Antibody Fv variants against a bacterial DUF4160 domain-containing protein

Target: MKSYREGHYRFFLFSREEERMHVHVVSGEGEAKFWLDPDIELARNHKYSGKKLKQIESLVEVNYNELVSAWQQHFKCGSH

Starting Fv (heavy chain H: and light chain L:, each numbered sequentially; target residues carry no prefix): VH: QVQLVESGGGVVQPGRSLRLSCAASGFTFSDYYMHWVRQAPGKGLEWVALILKNIDVAYYSDSVKGRFTISRDNSKNTLYLQLKSLRPDDTAVYYCVGDKIYGNIRLLDHWGQGTLVTVSS VL: DIQMTQSPSSLSASIGDRVTITCRASRHISTRVNWYQHKPGRAPKLLIYEASRLYAGVPSRFSGSGSGTDFTFTISSLQPEDFATYYCQQYITAPLAFGGGTKVDIK

The two are predicted to dock like this:
Amino acid sequence: MKSYREGHYRFFLFSREEERMHVHVVSGEGEAKFWLDPDIELARNHKYSGKKLKQIESLVEVNYNELVSAWQQHFKCGSH
Amino acid sequence: QVQLVESGGGVVQPGRSLRLSCAASGFTFSDYYMHWVRQAPGKGLEWVALILKNIDVAYYSDSVKGRFTISRDNSKNTLYLQLKSLRPDDTAVYYCVGDKIYGNIRLLDHWGQGTLVTVSS
Amino acid sequence: DIQMTQSPSSLSASIGDRVTITCRASRHISTRVNWYQHKPGRAPKLLIYEASRLYAGVPSRFSGSGSGTDFTFTISSLQPEDFATYYCQQYITAPLAFGGGTKVDIK
């Protein structure tokens, strides 16, 4: 598990066998999961409003290359 | 026609403040991440700051962090840069830049003509 | 931070010449490189993105190649409007970084 912080949001990268690249974004307001491959796509939302989800998506988008790089470097070293 | 027009540059003394503006037209301003990029005389391009769309989050180069503030007003299609505690090495042409992100691709494809800031005693 | 080392810093060329500019990243950046043209008093223009993709409306005499740390920008047959300064730029991570520039002058 790798985690990153942006303001009050925490980004978690989990590696599971056969699972698509994704990121979990957690705060005191809720939790959301986004797929990173082939494109950014909301997979699951718990408690975030539509407005808040757009804000979170912008954070995921601007950090996309770093998130994918972190996924590929850390999770490919021991597994896919 | 896409257009970015910077204004607010001028000659100021060290330690003073200045506010730059960038008026946007011909594209959906609110869909773009916005940057400032500068070029000091005789030097290359240097990235200065980025403000996100949809959320008030900004990133700064180390050379300006704590002194400069980037902001935007989507209702006016305007990007701003507040420059405080100016130094002679902040002398540069300042460019407003629009950035459309597509996954791992970043297209810094909309540029203004720049506004000159000269900081001298 | 990633440093982009661009060479040469300047060159002189004649109309019709093939011009080659190189850029080296201080670490592996995949294909996350853009190339720009800049003329004094004008806005910089994006020419090439993702190391090798031609931006819309850009003439086909411009091209780019490379992956990892070594990147090349080429003008196949130099035209009068191509005398300018050219920059590479990485976008894999913040802070974004430009190469030092290559001034292409008339011979």
């Amino acid at each position: 598990m790798k985690s990153y912080r942006e303001g009050h949001y925490r980004f978690f990268l989990f590696s599971r066998e056969e699972e698509r690249m994704h990121v979990h974004v957690v705060s005191g307001e809720g939790e959301a999961k986004f797929w990173l491959d082939p494109d950014i796509e909301l997979a699951r939302n718990h408690k975030y409003s539509g407005k808040k989800l757009k804000q979170i998506e912008s954070l995921v988008e601007v950090n996309y290359n770093e998130l994918v790089s972190a996924w590929q470097q850390h999770f490919k070293c021991g597994s896919h | 026609q896409v257009q970015l027009v910077e204004s607010g540059g001028g000659v100021v003394q060290p330690g003073r403040s200045l506010r730059l503006s960038c008026a946007a037209s011909g594209f959906t301003f609110s869909d773009y991440y916005m940057h400032w990029v500068r070029q000091a005389p005789g030097k290359g391009l240097e990235w200065v700051a980025l403000i996100l769309k949809n959320i008030d989050v900004a990133y700064y180069s180390d050379s300006v962090k704590g002194r400069f503030t980037i902001s935007r007003d989507n209702s006016k299609n305007t990007l701003y840069l507040q420059l405080k505690s100016l130094r002679p090495d902040d002398t540069a042409v300042y460019y407003c830049v629009g950035d459309k992100i597509y996954g791992n691709i970043r297209l810094l494809d909309h540029w203004g003509q720049g506004t000159l800031v000269t900081v001298s005693s | 931070d990633i440093q982009m080392t661009q060479s040469p810093s300047s060159l002189s060329a004649s109309i019709g010449d093939r011009v080659t500019i190189t850029c080296r990243a201080s670490r592996h950046i995949s294909t996350r490189v853009n190339w720009y043209q800049h003329k004094p008093g004008r806005a910089p223009k994006l020419l090439i993105y993702e190391a090798s993709r031609l931006y819309a409306g850009v003439p086909s005499r411009f091209s780019g190649s490379g992956s990892g740390t070594d990147f090349t920008f080429t003008i196949s047959s130099l035209q009068p409007e191509d005398f300018a300064t050219y920059y590479c730029q990485q976008y894999i991570t913040a802070p974004l970084a430009f190469g030092g520039g290559t001034k292409v002058d008339i011979k």

All structures and outcomes below were computed, and no affinity was measured.

(1) H:L52F/H:N54S/H:G103I/L:I92L was expected to weaken binding greatly relative to the parent, the best design so far, and was discarded. No reliable complex was obtained. In the parent's CDR-H2, H:L52 lay against L59 and V62, and H:N54 hydrogen-bonded to Q55 and S58, whereas H:G103 and L:I92 only grazed the target. Disruption of CDR-H2 was a plausible cause, but no replacement was isolated.

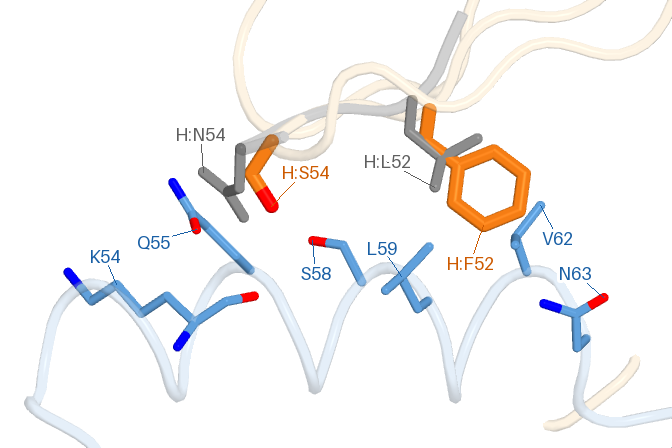
H:L52F/H:N54S overlaid on the parent's pose near Q55, S58, L59 and V62, with old side chains gray, new ones orange and target residues blue. Dashes in these pictures mark polar contacts in a single prediction; the text follows the consensus of the predictions, so the two can differ.

(2) L:S30Y in CDR-L1 probably made no difference to predicted binding and was not kept. The serine had no stable contact, while the longer tyrosine reached Q72, packing and hydrogen-bonding there. L:T93 lost its hold on E66, which may have offset the gain.

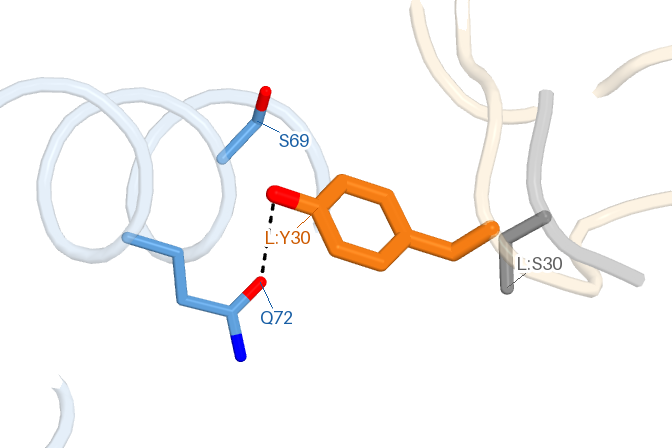
L:S30Y with target S69 and Q72.

(3) The candidate with H:N104S was predicted to bind more avidly than the parent and succeeded it. Both residues at this CDR-H3 position rested against Y64 and hydrogen-bonded to N65 through their backbone, so the contacts did not explain the improvement.

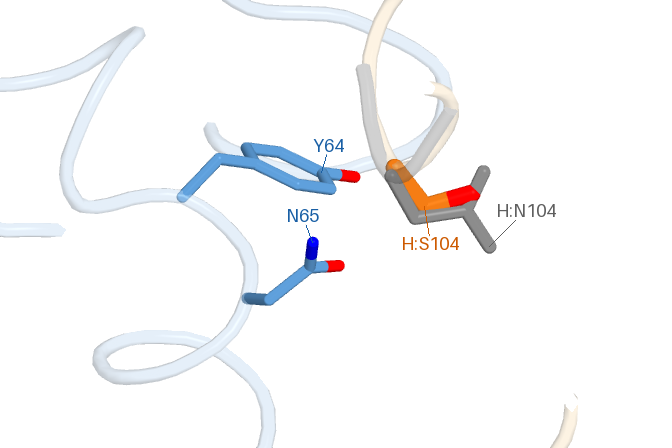
H:N104S with target Y64 and N65.

(4) With H:S104R in place, the modelled target was engaged about as well as by the parent, which was retained. Arginine preserved the Y64 packing and the backbone bond to N65. Since a bond from the main chain can survive very different side chains, this tolerance was reasonable, and it argued against small size as the source of serine's advantage.

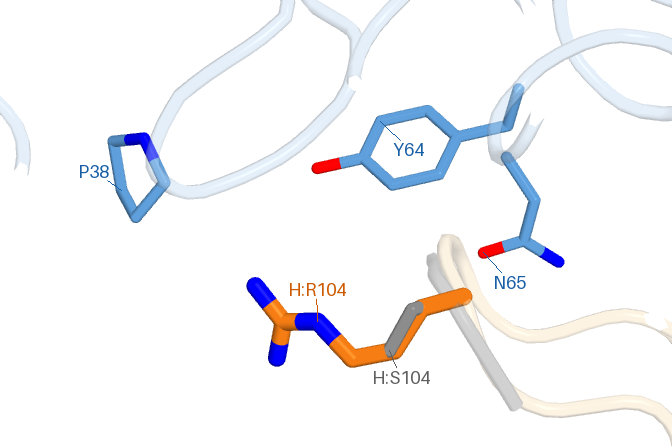
H:S104R with target P38, Y64 and N65.

(5) When H:I55R was introduced, predicted binding declined sharply, and the candidate was dropped. The CDR-H2 isoleucine had packed against Q55 and L59, whereas the arginine variant had no dependable placement. A long, charged side chain was presumably a poor cover for the nonpolar L59.

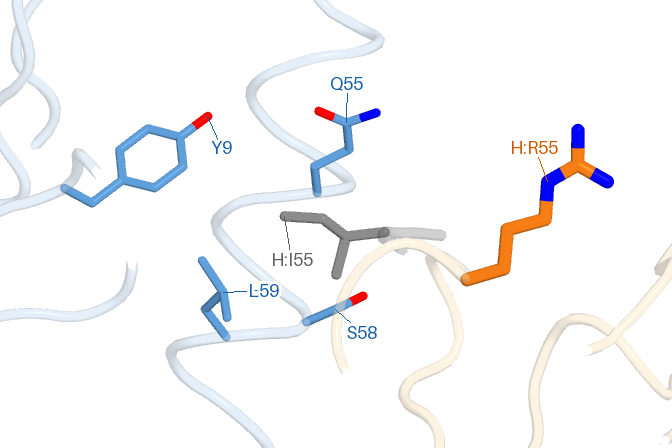
H:I55R overlaid on the parent's pose near target Y9, Q55, S58 and L59.

(6) The expected effect of L:Y91D in CDR-L3 was that binding became neither stronger nor weaker, so the parent stood. Tyrosine had scarcely reached N65, while aspartate hydrogen-bonded to it through both backbone and side chain. L:R27 gained a salt bridge to E66, and L:I92 settled against N65. However, the L:R32 bond to N65 disappeared, as did packing of H:L52 on L59 and L:T93 on E66, suggesting an even exchange.

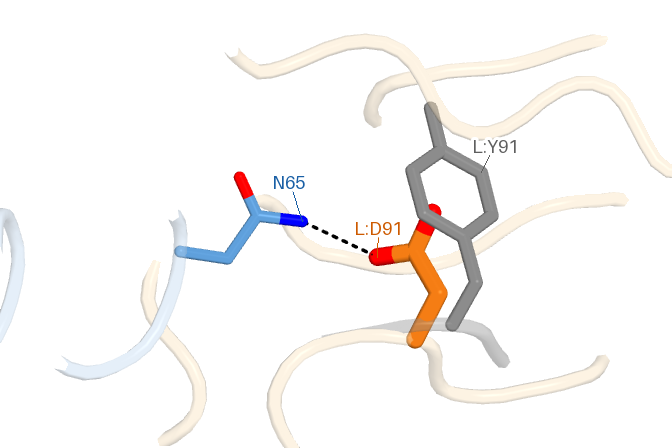
L:Y91D with target N65.

(7) H:N54R was expected to weaken binding and was rejected. Asparagine had bonded to Q55 through its backbone and to S58 through its side chain; with arginine, the binding mode was uncertain. A short amide probably suited this close approach to the helix better than a long cation near the target's K54.

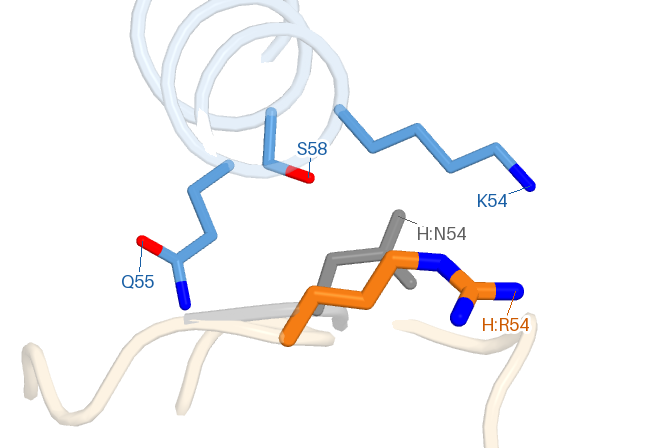
H:N54R with target K54, Q55 and S58.

(8) H:G103D in CDR-H3 was predicted to impair binding and was not carried forward. Glycine had only brushed Y64, and the variant gave no trustworthy complex, so contacts offered little explanation. The loop may have needed glycine's flexibility, or the carboxylate may have been unwelcome near the target's D39.

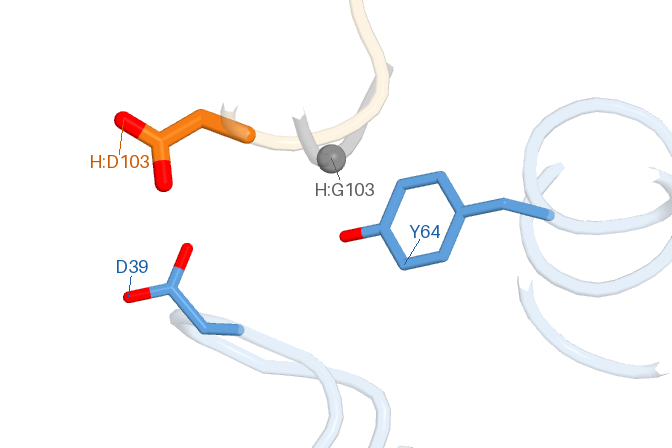
H:G103D overlaid on the parent's pose near target D39 and Y64.

(9) The candidate with L:I92Q was predicted to bind more avidly than the parent and became the new one. Isoleucine had made only marginal contact with N65 and E66. Glutamine packed against both and hydrogen-bonded to E66, S69 and the N65 backbone. The L:R27 salt bridge to E66 and an L:Y91 backbone bond to N65 also formed, although L:T93 lost its bond to E66. An amide, able to donate and accept hydrogen bonds, apparently matched this polar helical surface better than a hydrocarbon.

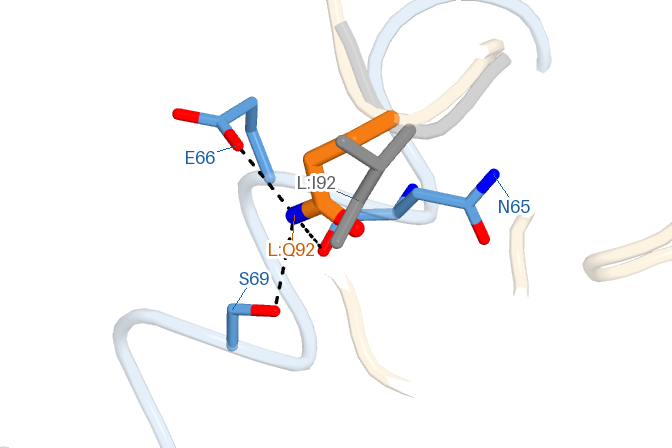
L:I92Q with target N65, E66 and S69.

(10) With L:T93L in place, the target was engaged in the model about as well as by the parent, and threonine was kept. Either residue packed against E66, though with leucine the neighbouring L:Q92 no longer did. Extra nonpolar bulk appeared to offer little beside this glutamate.

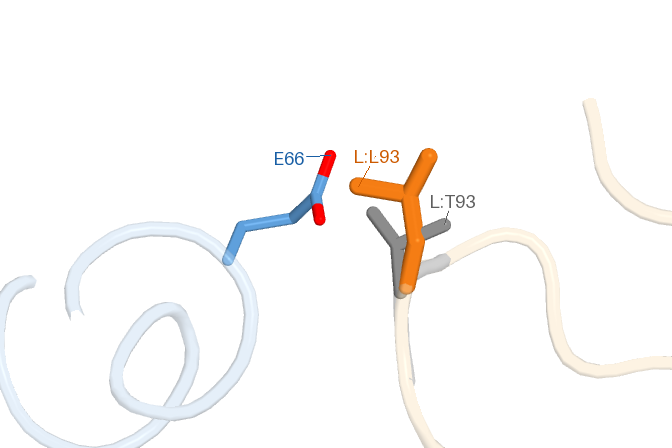
L:T93L with target E66.

(11) When H:V57H was introduced into CDR-H2, predicted binding held steady, and the parent was unchanged. Histidine kept valine's contact with L59 and also reached E6 on a target strand. H:L52 gained packing on S58, and H:Y59 gained packing on V62 and a hydrogen bond to N63. The broader footprint brought no evident benefit.

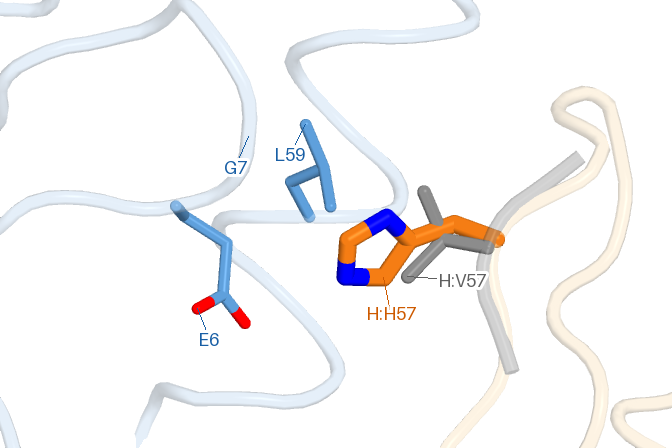
H:V57H with target E6, G7 and L59.

(12) The computed effect of L:P95R in CDR-L3 was little change in binding, and it was set aside. Neither residue contacted the target consistently. L:A94 came to rest on V62 and H:Y59 bonded to N63, while L:R27 and L:Q92 let go of E66. Removing the proline may have shifted the loop, trading some contacts for others.

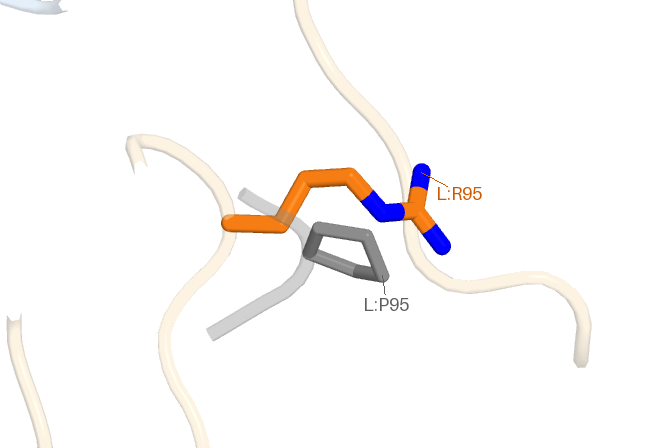
L:P95R, with no target residue close enough to be drawn.

(13) H:L52W/H:G103S/L:R32K/L:Y91P was expected to weaken binding severely and was discarded. No credible complex emerged. Tryptophan might have crowded the leucine's site on L59 and V62, and serine removed the glycine beside Y64. Lysine and proline altered residues that had hydrogen-bonded to N65, and proline has no backbone NH to donate. These possible causes could not be separated.

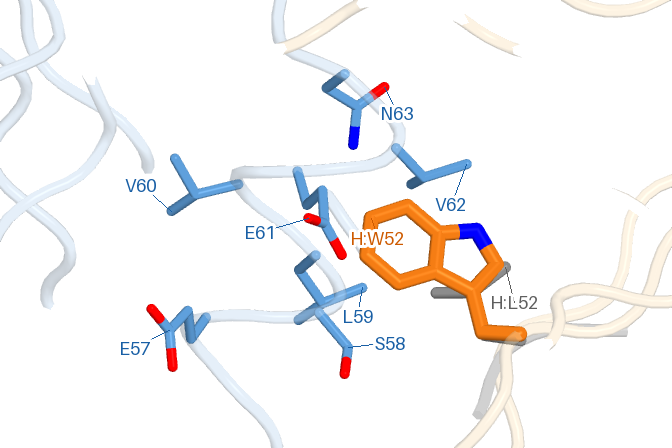
H:L52W overlaid on the parent's pose beside target residues E57 to N63, including L59 and V62.

(14) L:R32E in CDR-L1 was predicted to impair binding heavily and was rejected. Glutamate still lay against N65 but lacked arginine's hydrogen bond to it. The L:Y91 and L:Q92 bonds to N65 and the L:R27 salt bridge to E66 were also lost, although L:T93 regained its bond to E66. The arginine thus seemed to support the surrounding polar network, and a negative charge may have been unfavourable near the acidic E66.

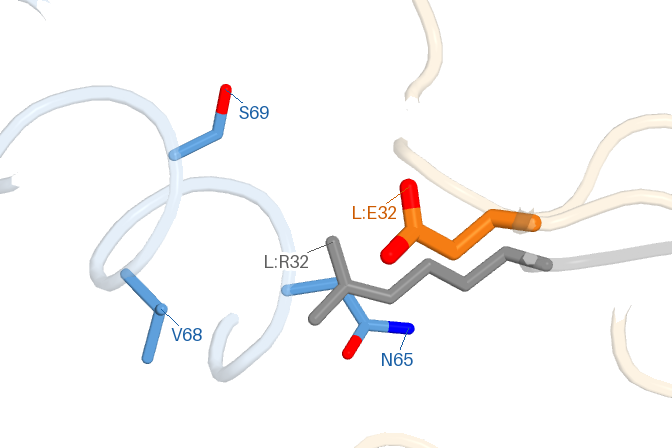
L:R32E with target N65, V68 and S69.

(15) The candidate with H:Y33H/H:V57H/H:D99E/L:P95R was predicted to bind more avidly than the parent and took its place. In CDR-H1, H:H33 kept tyrosine's hydrogen bond to E61 and its packing on E61 and V62, but packed against S58 instead of bonding to its backbone. H:H57 covered L59 and now both touched and hydrogen-bonded to E6. Positions H:99 and L:95 had no lasting target contact before or after. H:Y59 gained contacts with V62 and N63, and L:A94 with V62, while L:R27 and L:Q92 released E66. H:V57H and L:P95R had each been neutral alone, so the gain could have come from the other replacements or from the combination.

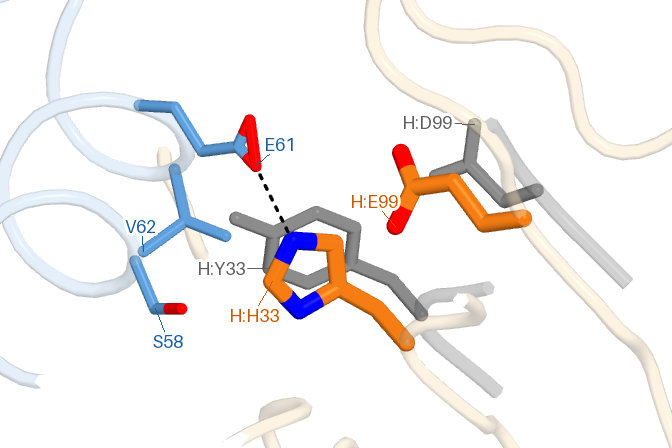
H:Y33H/H:D99E with target S58, E61 and V62.

(16) With H:H33L/H:Y59L/H:I101V/L:R32F in place, modelled engagement of the target was far worse than with the parent, which was retained. H:L33 touched only V62, H:L59 barely reached E6, H:V101 kept E61 but lost V62, and L:F32 merely packed on N65. The hydrogen bonds from these positions to E61, E6, N63 and N65 were gone, as nonpolar side chains cannot make them. H:I55 also left Q55 and L59, and H:K53 lost its backbone bond to S58. New H:D56 contacts with Q55 and K52, the latter a salt bridge, evidently did not compensate.

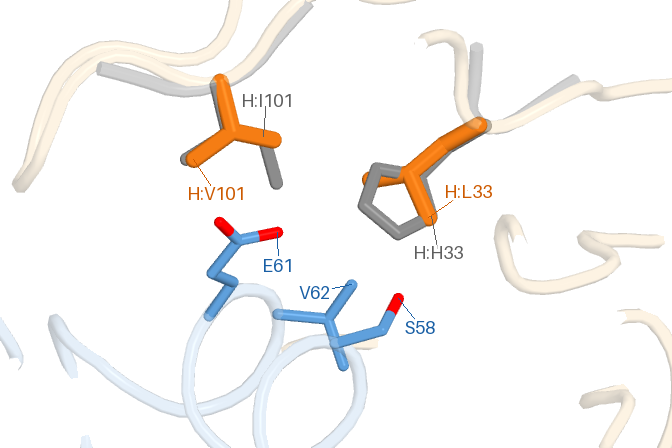
H:H33L/H:I101V with target S58, E61 and V62.

(17) When H:L52Y/H:I55P/L:R32G/L:Y91I was introduced, predicted binding fell steeply, and the candidate was dropped. Its position on the target could not be established. The replacements altered both the CDR-H2 residues packed around L59 and light-chain residues bonded to N65. Every aromatic tried at H:52 had now fared badly, but always alongside other replacements.

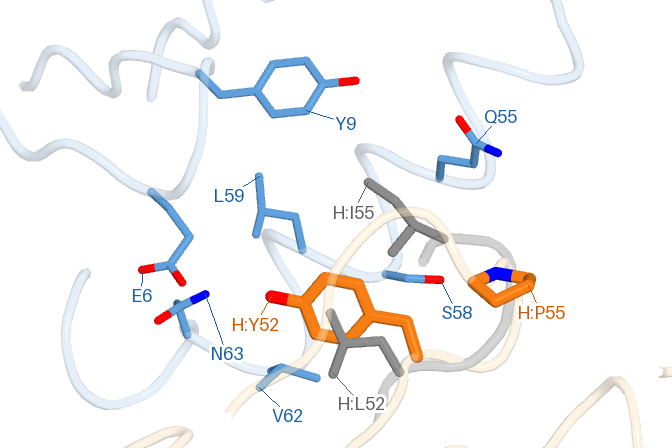
H:L52Y/H:I55P overlaid on the parent's pose near target Q55, S58, L59 and V62.

(18) The predicted effect of H:H57V/H:G103Y/H:S104R/L:Q92I was weaker binding, and it was not adopted. H:V57 packed on E6 and L59 without histidine's hydrogen bond, H:Y103 reached D39, and H:R104 kept serine's contacts. L:I92 still lay against N65 but lacked glutamine's bonds to S69 and the N65 backbone, although its backbone and that of L:A94 bonded to E66. Losing the glutamine was a plausible contributor given candidate 9, but was not isolated here.

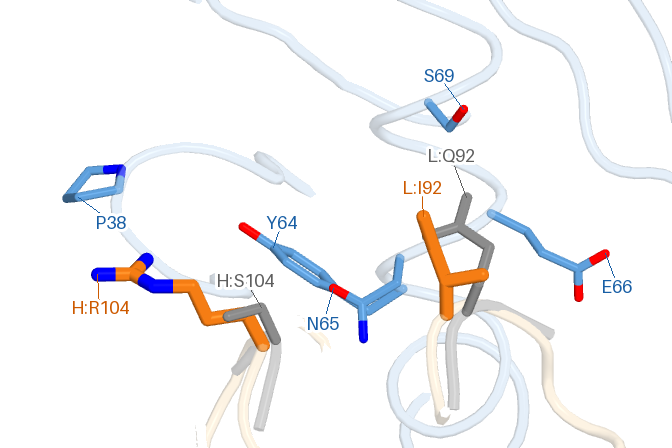
L:Q92I/H:S104R with target P38, Y64, N65, E66 and S69.

The best design was candidate 15, carrying H:Y33H/H:V57H/H:D99E/H:N104S/L:I92Q/L:P95R. It had a confidently modelled interface and was predicted to bind far better than the starting Fv.

Final Fv: VH: QVQLVESGGGVVQPGRSLRLSCAASGFTFSDYHMHWVRQAPGKGLEWVALILKNIDHAYYSDSVKGRFTISRDNSKNTLYLQLKSLRPDDTAVYYCVGEKIYGSIRLLDHWGQGTLVTVSS VL: DIQMTQSPSSLSASIGDRVTITCRASRHISTRVNWYQHKPGRAPKLLIYEASRLYAGVPSRFSGSGSGTDFTFTISSLQPEDFATYYCQQYQTARLAFGGGTKVDIK

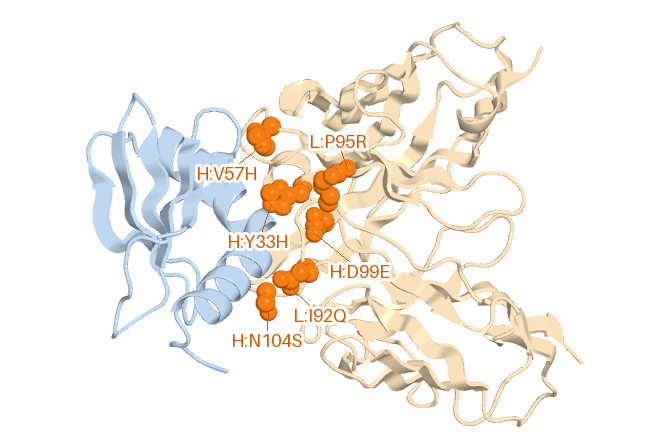
The final complex, with the target pale blue, the binder pale orange and side chains that differ from the start as orange spheres.

Overall, the predictions favoured a nonpolar core bordered by hydrogen bonds on the target's helical surface. Aliphatic H:L52, H:I55 and H:I101 covered L59 and V62. Around them, H:N54 bonded to Q55 and S58, H:H33 and H:K53 paired with E61, and the polar rings of H:H57 and H:Y59 reached E6, the latter also N63. At N65, the predictions favoured arginine at L:32 and glutamine at L:92, supported by backbone bonds from L:Y91 and H:S104. Serine or arginine served at H:104, and L:30, L:93 and L:95 tolerated the replacements tried without gaining from them singly.

The predictions disfavoured arginine at H:54 or H:55 and acidic residues at L:32 or H:103. With less certainty, because the evidence came from combinations, they also argued against aromatics at H:52, other departures from glycine at H:103, and nonpolar replacements for the hydrogen-bonding side chains at H:33, H:59 and L:32.